User: The target is a bacterial protein with an Mrr domain, of the type IV restriction endonuclease family. Its sequence is: MPWFDIIELLNRDPAVAHQIHARKWEEIIAGAYERAGFDEVTLTPRSGDLGRDVIAVKRGLGIVRVIDQVKAYGPGHLVTADDVRALLGVLQGDKASKGFLTTTSDFAPKLCDDILLKPFMPAQLELINGKALLARLRELAKKA

The binder is a nanobody, numbered sequentially along its chain, and it starts as: EVQLVESGGGLVQAGGSLRLSCVASGILVKYHLMAWYRQPPGNERDWVATIFREKLLYADSVKGRFTVSRDNAKNTLYLQMNSLEPEDTATYYCWDAKNDIWGQGTLVTVSS

In silico complex, binder last:
Amino acid sequence: MPWFDIIELLNRDPAVAHQIHARKWEEIIAGAYERAGFDEVTLTPRSGDLGRDVIAVKRGLGIVRVIDQVKAYGPGHLVTADDVRALLGVLQGDKASKGFLTTTSDFAPKLCDDILLKPFMPAQLELINGKALLARLRELAKKA
Amino acid sequence: EVQLVESGGGLVQAGGSLRLSCVASGILVKYHLMAWYRQPPGNERDWVATIFREKLLYADSVKGRFTVSRDNAKNTLYLQMNSLEPEDTATYYCWDAKNDIWGQGTLVTVSS
Repeated sequence: MPWFDIIELLNRDPAVAHQIHARKWEEIIAGAYERAGFDEVTLTPRSGDLGRDVIAVKRGLGIVRVIDQVKAYGPGHLVTADDVRALLGVLQGDKASKGFLTTTSDFAPKLCDDILLKPFMPAQLELINGKALLARLRELAKKA
Repeated sequence: EVQLVESGGGLVQAGGSLRLSCVASGILVKYHLMAWYRQPPGNERDWVATIFREKLLYADSVKGRFTVSRDNAKNTLYLQMNSLEPEDTATYYCWDAKNDIWGQGTLVTVSS
């Protein structure tokens, strides 16, 4: 419920994204996975989380396990290649099907063309910046 | 340290009015996205109203009856509640979105 109203504020003023605490963003993103039809969605505890902010599982012919790591950075604070490499380590340790690194800001230039990261994209790893995050949340809100 | 302290709750008859206050310390409410939430007995916490800069948003259930405002000199957020109904009975909380900090809440009971 509350995240639909936050989406309305974001549509009017994108700067709102930076007025919301990181823990609330994790809740909003978890809610987005629930609305997208994932069967089990877990917010990891604040302490001891091992870099797995949202864990989403969808069951069908097989099991799809997604980890979404959330970086609620301020304006101009870009997600770095080091942040993305850390997520890759988590995906291997957790045996996740796919990982998302989701940020309210943006990614360092040419991160998607990085020769060490590119082989994992988009099949195993996907990067979601603030504009893409808002577009995704807006689309999911329409399914109500 | 950020603290939010709500007050102004109480018992009121249906059709009545109350004004809730949320006094903030450790932040300036002028610069933060602030909201009111309420939790009816035995239920989930529901969004009521949001204020950020000049923008005001209200839940459909309170639109036209409730008004959120702030007094920057007193660093205080207000919720004016008019035409109260028994369904408005709840503990009311103010929330600072940037710090994810809640007040202790103030109980509003609306009798029929």

Where does it sit?

Advisor: The site lies at the target's N-terminal end, taking in helical residues such as D5, L9, R12, V16 and R23, and loop residues such as D13, Q19 and H21. All structures and binding outcomes here are predictions from modeling, with nothing measured. Each step mutates the incumbent, the best binder so far, and is compared with it.

User: What does D100->T do in CDR3?

Advisor: It ranks far lower. Binder D100 rests against target H21 and forms a salt bridge with target R23, whereas the threonine variant cannot be placed reliably. Threonine is uncharged and branches close to the backbone, and either difference could matter.

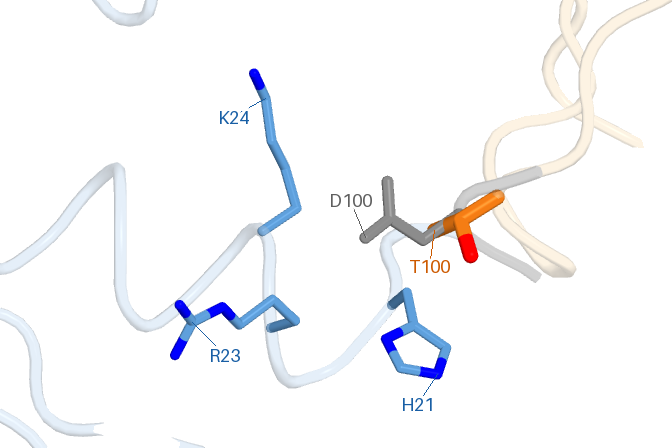
D100->T beside target H21, R23 and K24, with the old side chain gray, the new one orange and target residues blue. Dashes in these pictures mark polar contacts in a single prediction; some don't hold up in repeat predictions, and the text doesn't count them.

User: And N99->D/D100->T?

Advisor: The calculation strongly disfavors it. Binder N99 only grazes target H21 and R23, and moving the negative charge there does not restore a dependable pose.

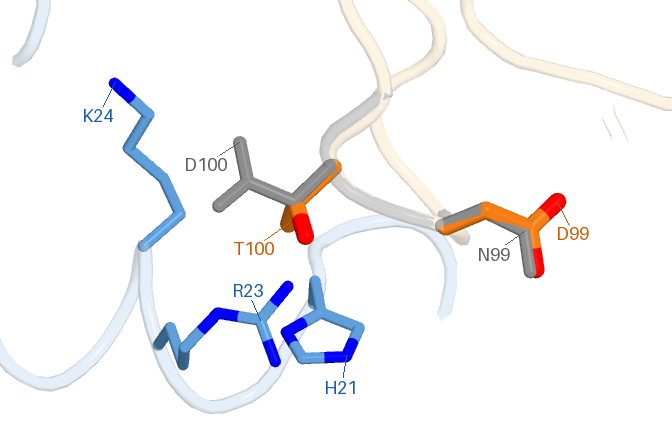
N99->D/D100->T, overlaid on the earlier pose, near target H21, R23 and K24.

User: How about Y31->N/D100->T?

Advisor: This also ranks much lower. Y31, in CDR1, just brushes target Q19, and the variant's placement is uncertain. D100->T does comparable damage alone, so little can be learned about position 31.

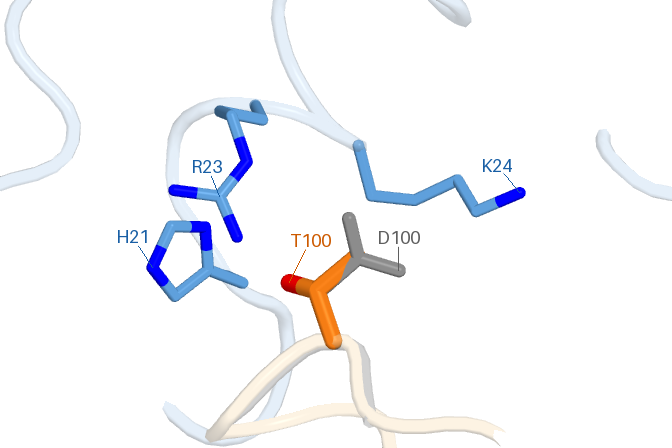
D100->T, overlaid on the earlier pose, with target H21, R23 and K24.

User: What about D100->G?

Advisor: It ranks lower. Glycine loses the bridge to target R23 and hardly reaches H21. Binder L57 gains contact with target R12, but binder K98 stops packing against target Q19. A side chain at 100 seems to help seat CDR3.

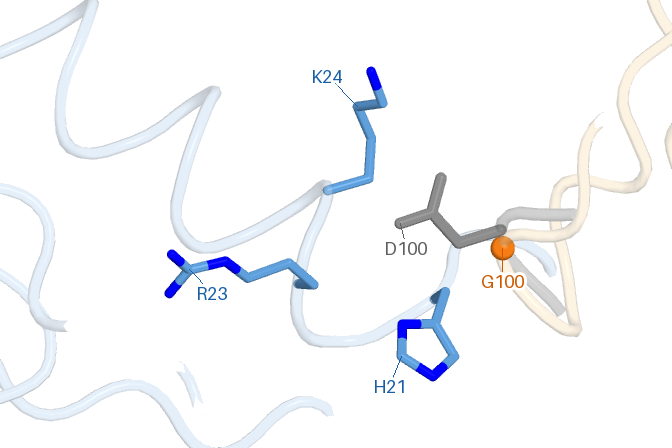
D100->G near target H21, R23 and K24.

User: What happens with R53->S in CDR2?

Advisor: The ranking is essentially unchanged. Arginine's salt bridge to target D13 disappears and serine makes no lasting contact, which suggests the bridge contributes little.

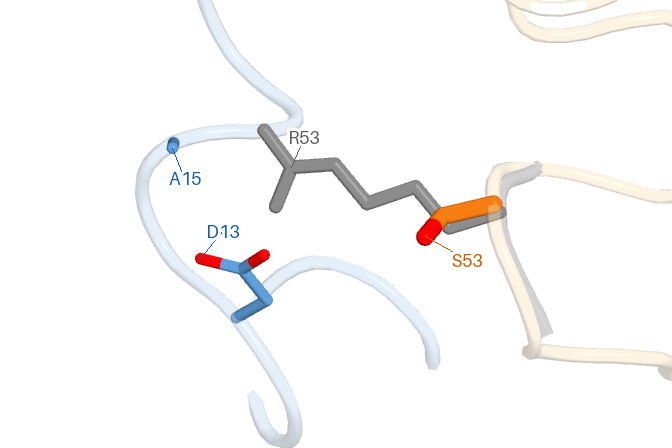
R53->S beside target D13 and A15.

User: And Y31->H/R53->Y?

Advisor: It ranks about level. Histidine skims target Q19 as tyrosine does, and the bridge to target D13 again goes without evident cost. The starting design remains the incumbent.

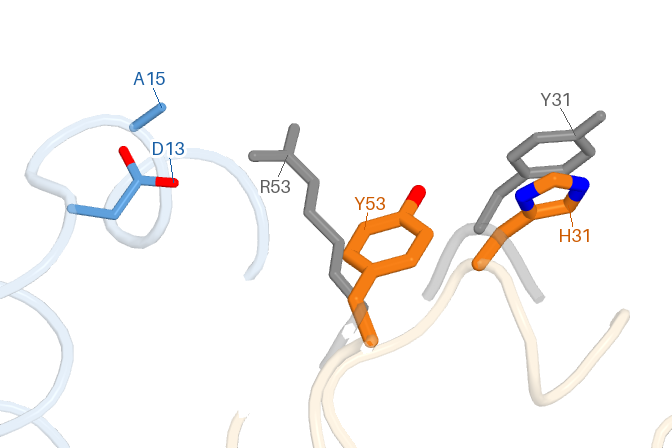
Y31->H/R53->Y, with target D13 and A15 drawn.

User: How does L57->R/A97->S fare?

Advisor: It is heavily disfavored, with no trustworthy pose. In the incumbent, L57 of CDR2 lies against target L9, while A97 of CDR3 packs on target I20 and hydrogen-bonds to H21, backbone to backbone. Both mutations put polar groups at nonpolar contacts, so either could be responsible.

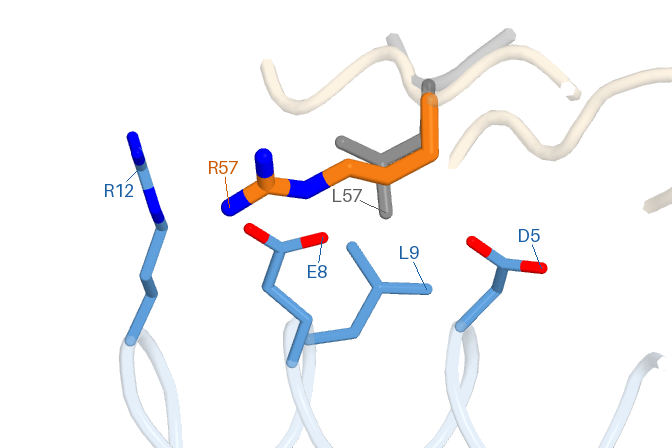
L57->R near target D5, E8, L9 and R12.

User: What about L33->F in CDR1?

Advisor: The calculation disfavors it. Leucine lightly touches target L9, V16 and Q19, and with phenylalanine the pose becomes uncertain. The space may be too tight for a ring.

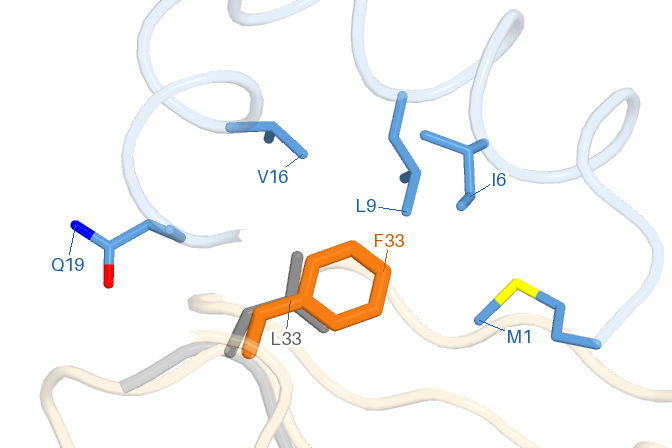
L33->F among target M1, I6, L9, V16 and Q19.

User: And D100->N?

Advisor: It ties, roughly, and is not kept. Asparagine still packs against target H21 but has no salt bridge to R23. Since it resembles aspartate in shape, unlike threonine or glycine, fit appears to matter more than charge here.

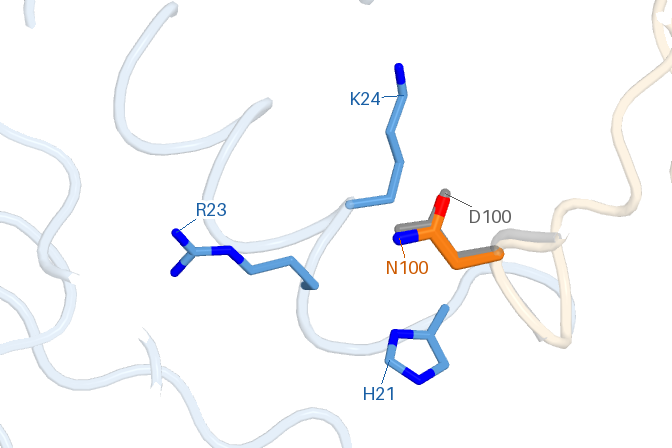
D100->N beside target H21, R23 and K24.

User: What does K55->P/W95->Q do?

Advisor: It ranks higher and becomes the incumbent. K55 in CDR2 gives up packing on target R12, W95 in CDR3 gives up target K24, and neither replacement makes a steady contact. Binder F52 also loses target V16. However, binder L33 now packs on target V16 and Q19 and gains a backbone hydrogen bond to Q19. The binder may be settling more snugly, though neither mutation can be credited alone.

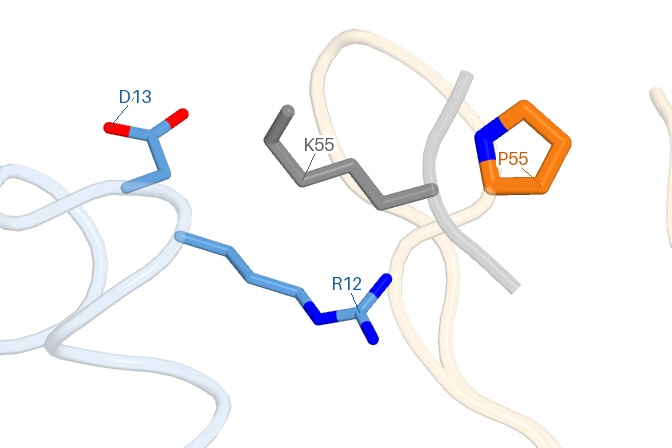
K55->P near target R12 and D13.

User: How about L57->K?

Advisor: It ranks far lower and lacks a reliable pose. In the incumbent, leucine lies across target D5, E8 and L9. The nearby acids might seem to invite a positive charge, but this result, like the earlier pair containing arginine, suggests that nonpolar packing matters more.

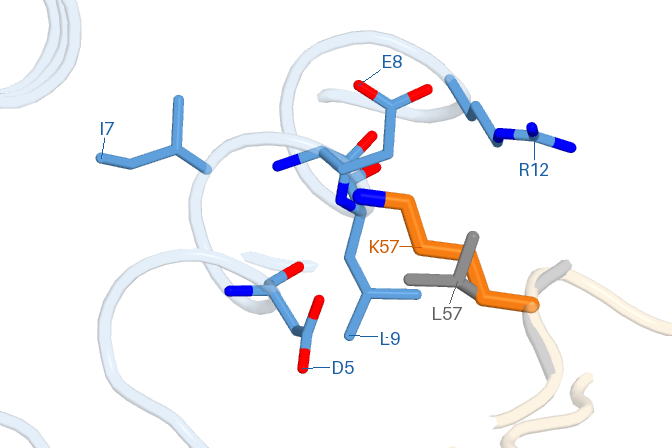
L57->K, overlaid on the earlier pose, with target D5, I7, E8, L9 and R12.

User: And L33->Y/R53->K?

Advisor: The pair is strongly disfavored, and its placement is unresolved. At stake are binder L33's contacts with target V16 and Q19, and binder R53's bridge to target D13. Position 53 tolerates other changes while phenylalanine at 33 ranks lower, so the ring is the likelier cause, though it is not isolated.

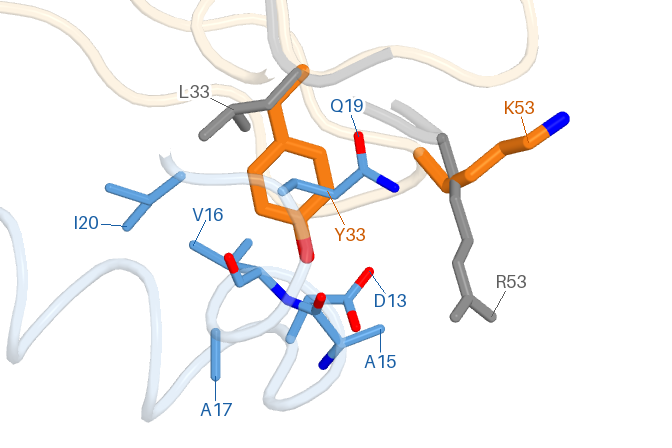
L33->Y/R53->K, overlaid on the earlier pose, near target D13, A15, V16, A17, Q19 and I20.

User: What happens with N99->Y?

Advisor: The ranking hardly moves. Tyrosine, like asparagine, only grazes target H21. Elsewhere, binder T50 trades target L9 for M1, binder F52 trades target D13 and A15 for V16, and binder P55 reaches target L9. With no net gain, the incumbent stays.

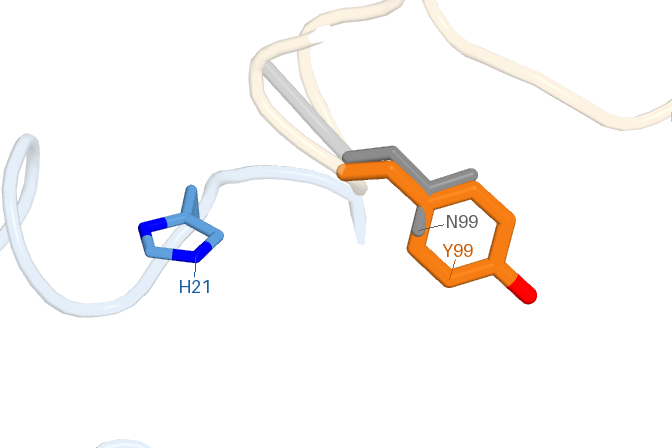
N99->Y beside target H21.

User: What about T50->V in CDR2?

Advisor: The calculation favors it, and it is carried forward. Both residues pack against target L9, but valine replaces a hydroxyl with a methyl group, which plausibly suits a leucine neighbor better. Binder framework residue W47 also gains a hydrogen bond to target D5.

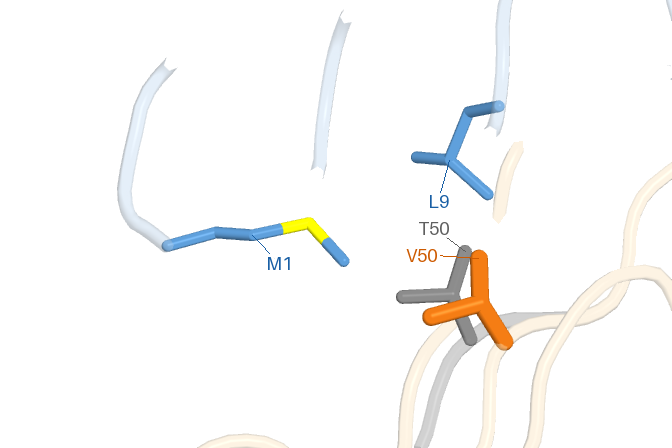
T50->V with target M1 and L9.

User: And K98->L in CDR3?

Advisor: It ranks much lower. Leucine still packs against target Q19, but the backbone hydrogen bond to that residue is gone, as is the one between binder A97 and target H21. A side-chain change can evidently disturb backbone pairing, perhaps by shifting the loop.

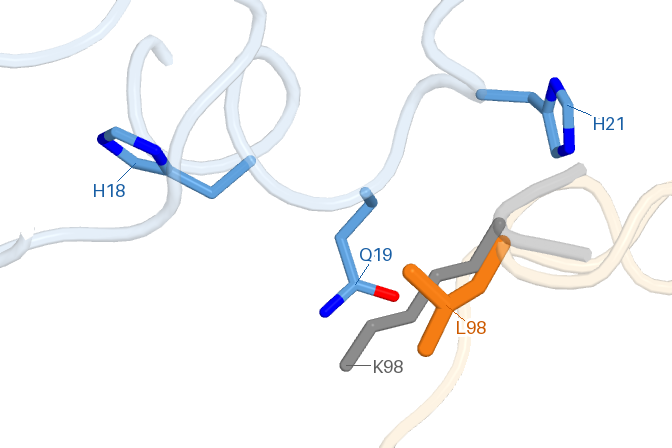
K98->L near target H18, Q19 and H21.

User: How does H32->R fare in CDR1?

Advisor: It makes no appreciable difference and is not adopted. Either residue only brushes target Q19, so the added charge seems to find no partner.

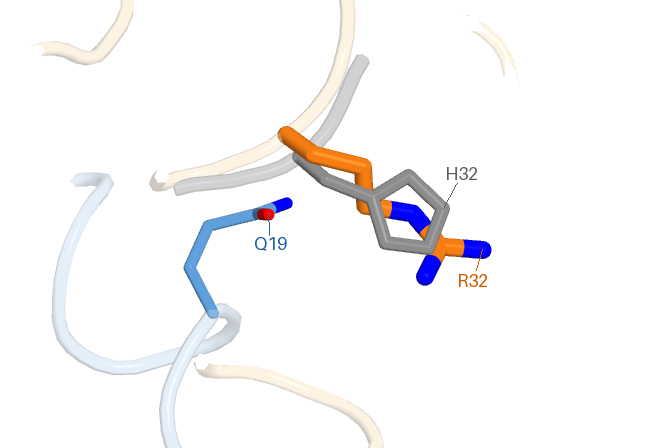
H32->R beside target Q19.

User: What does P55->N do?

Advisor: It ranks higher and takes over as the incumbent. Proline has no stable contact, whereas asparagine's amide hydrogen-bonds to target D13, a likely source of the gain. Binder W47, F52 and L57 pick up packing on target P2, V16 and D5 respectively. Meanwhile, W47 loses its hydrogen bond to target D5, and binder L56 stops packing on target L9 and D13.

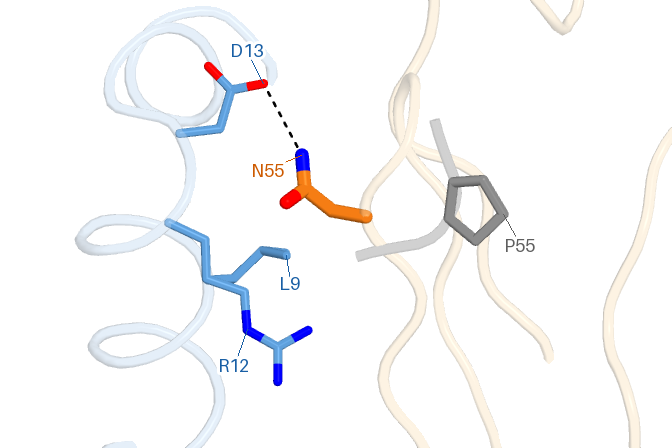
P55->N with target L9, R12 and D13.

User: And H32->S/F52->R?

Advisor: The calculation disfavors it by a wide margin. Serine skims target Q19 as histidine does. In CDR2, F52 covers target D13, A15, V16 and Q19; arginine keeps Q19 and bridges to D13 but abandons the nonpolar pair. Binder R53 loses its own bridge, and binder Y31 and L33 lose their backbone hydrogen bonds to target Q19. Removing the ring probably does the harm, although the mutations are not separated.

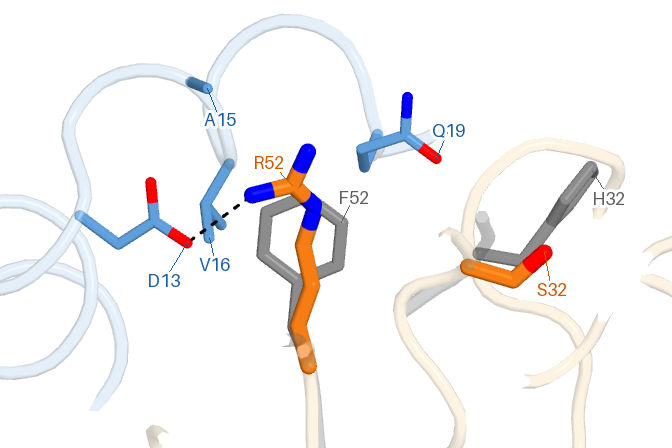
H32->S/F52->R near target D13, A15, V16 and Q19.

User: Which design is best overall?

Advisor: The one carrying T50->V/K55->N/W95->Q, which ranks far higher than the start and has a confidently predicted interface. Its sequence is: EVQLVESGGGLVQAGGSLRLSCVASGILVKYHLMAWYRQPPGNERDWVAVIFRENLLYADSVKGRFTVSRDNAKNTLYLQMNSLEPEDTATYYCQDAKNDIWGQGTLVTVSS

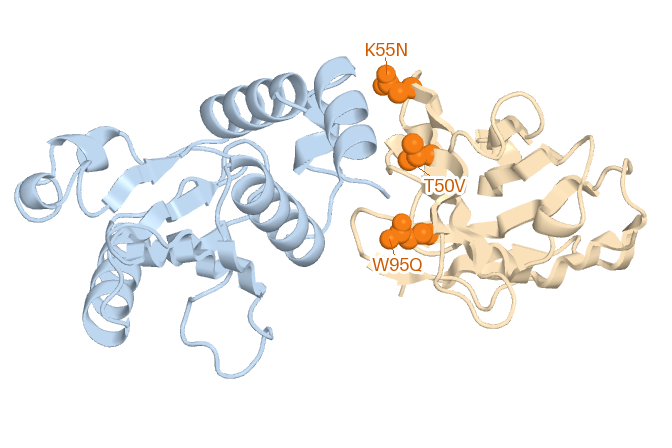
The final complex, with the target pale blue, the binder pale orange and side chains that differ from the start as orange spheres.

User: So what does this target want from a binder?

Advisor: The predictions favor nonpolar cover for the target's stretch from D5 to V16: valine at binder position 50 against L9, leucine at 33 against L9 and V16, leucine at 57 by D5, and probably phenylalanine at 52 over A15 and V16. From the framework, W47 packs on target M1, P2 and D5.

They also favor backbone hydrogen bonds, linking binder Y31, L33 and K98 to target Q19, and binder A97 to target H21. Asparagine suits binder position 55, facing target D13, and aspartate or asparagine suits 100, against target H21. Glutamine at 95 is supported only as part of a pair. Binder positions 32, 53 and 99 tolerate some variation, and the salt bridges from 53 and 100 each appear dispensable.

The calculation argues against aromatic rings at binder position 33, positive charge at 57, leucine at 98, threonine or glycine at 100, and probably arginine at 52. On this surface, close fit and intact backbone pairing are predicted to count for more than matching charges.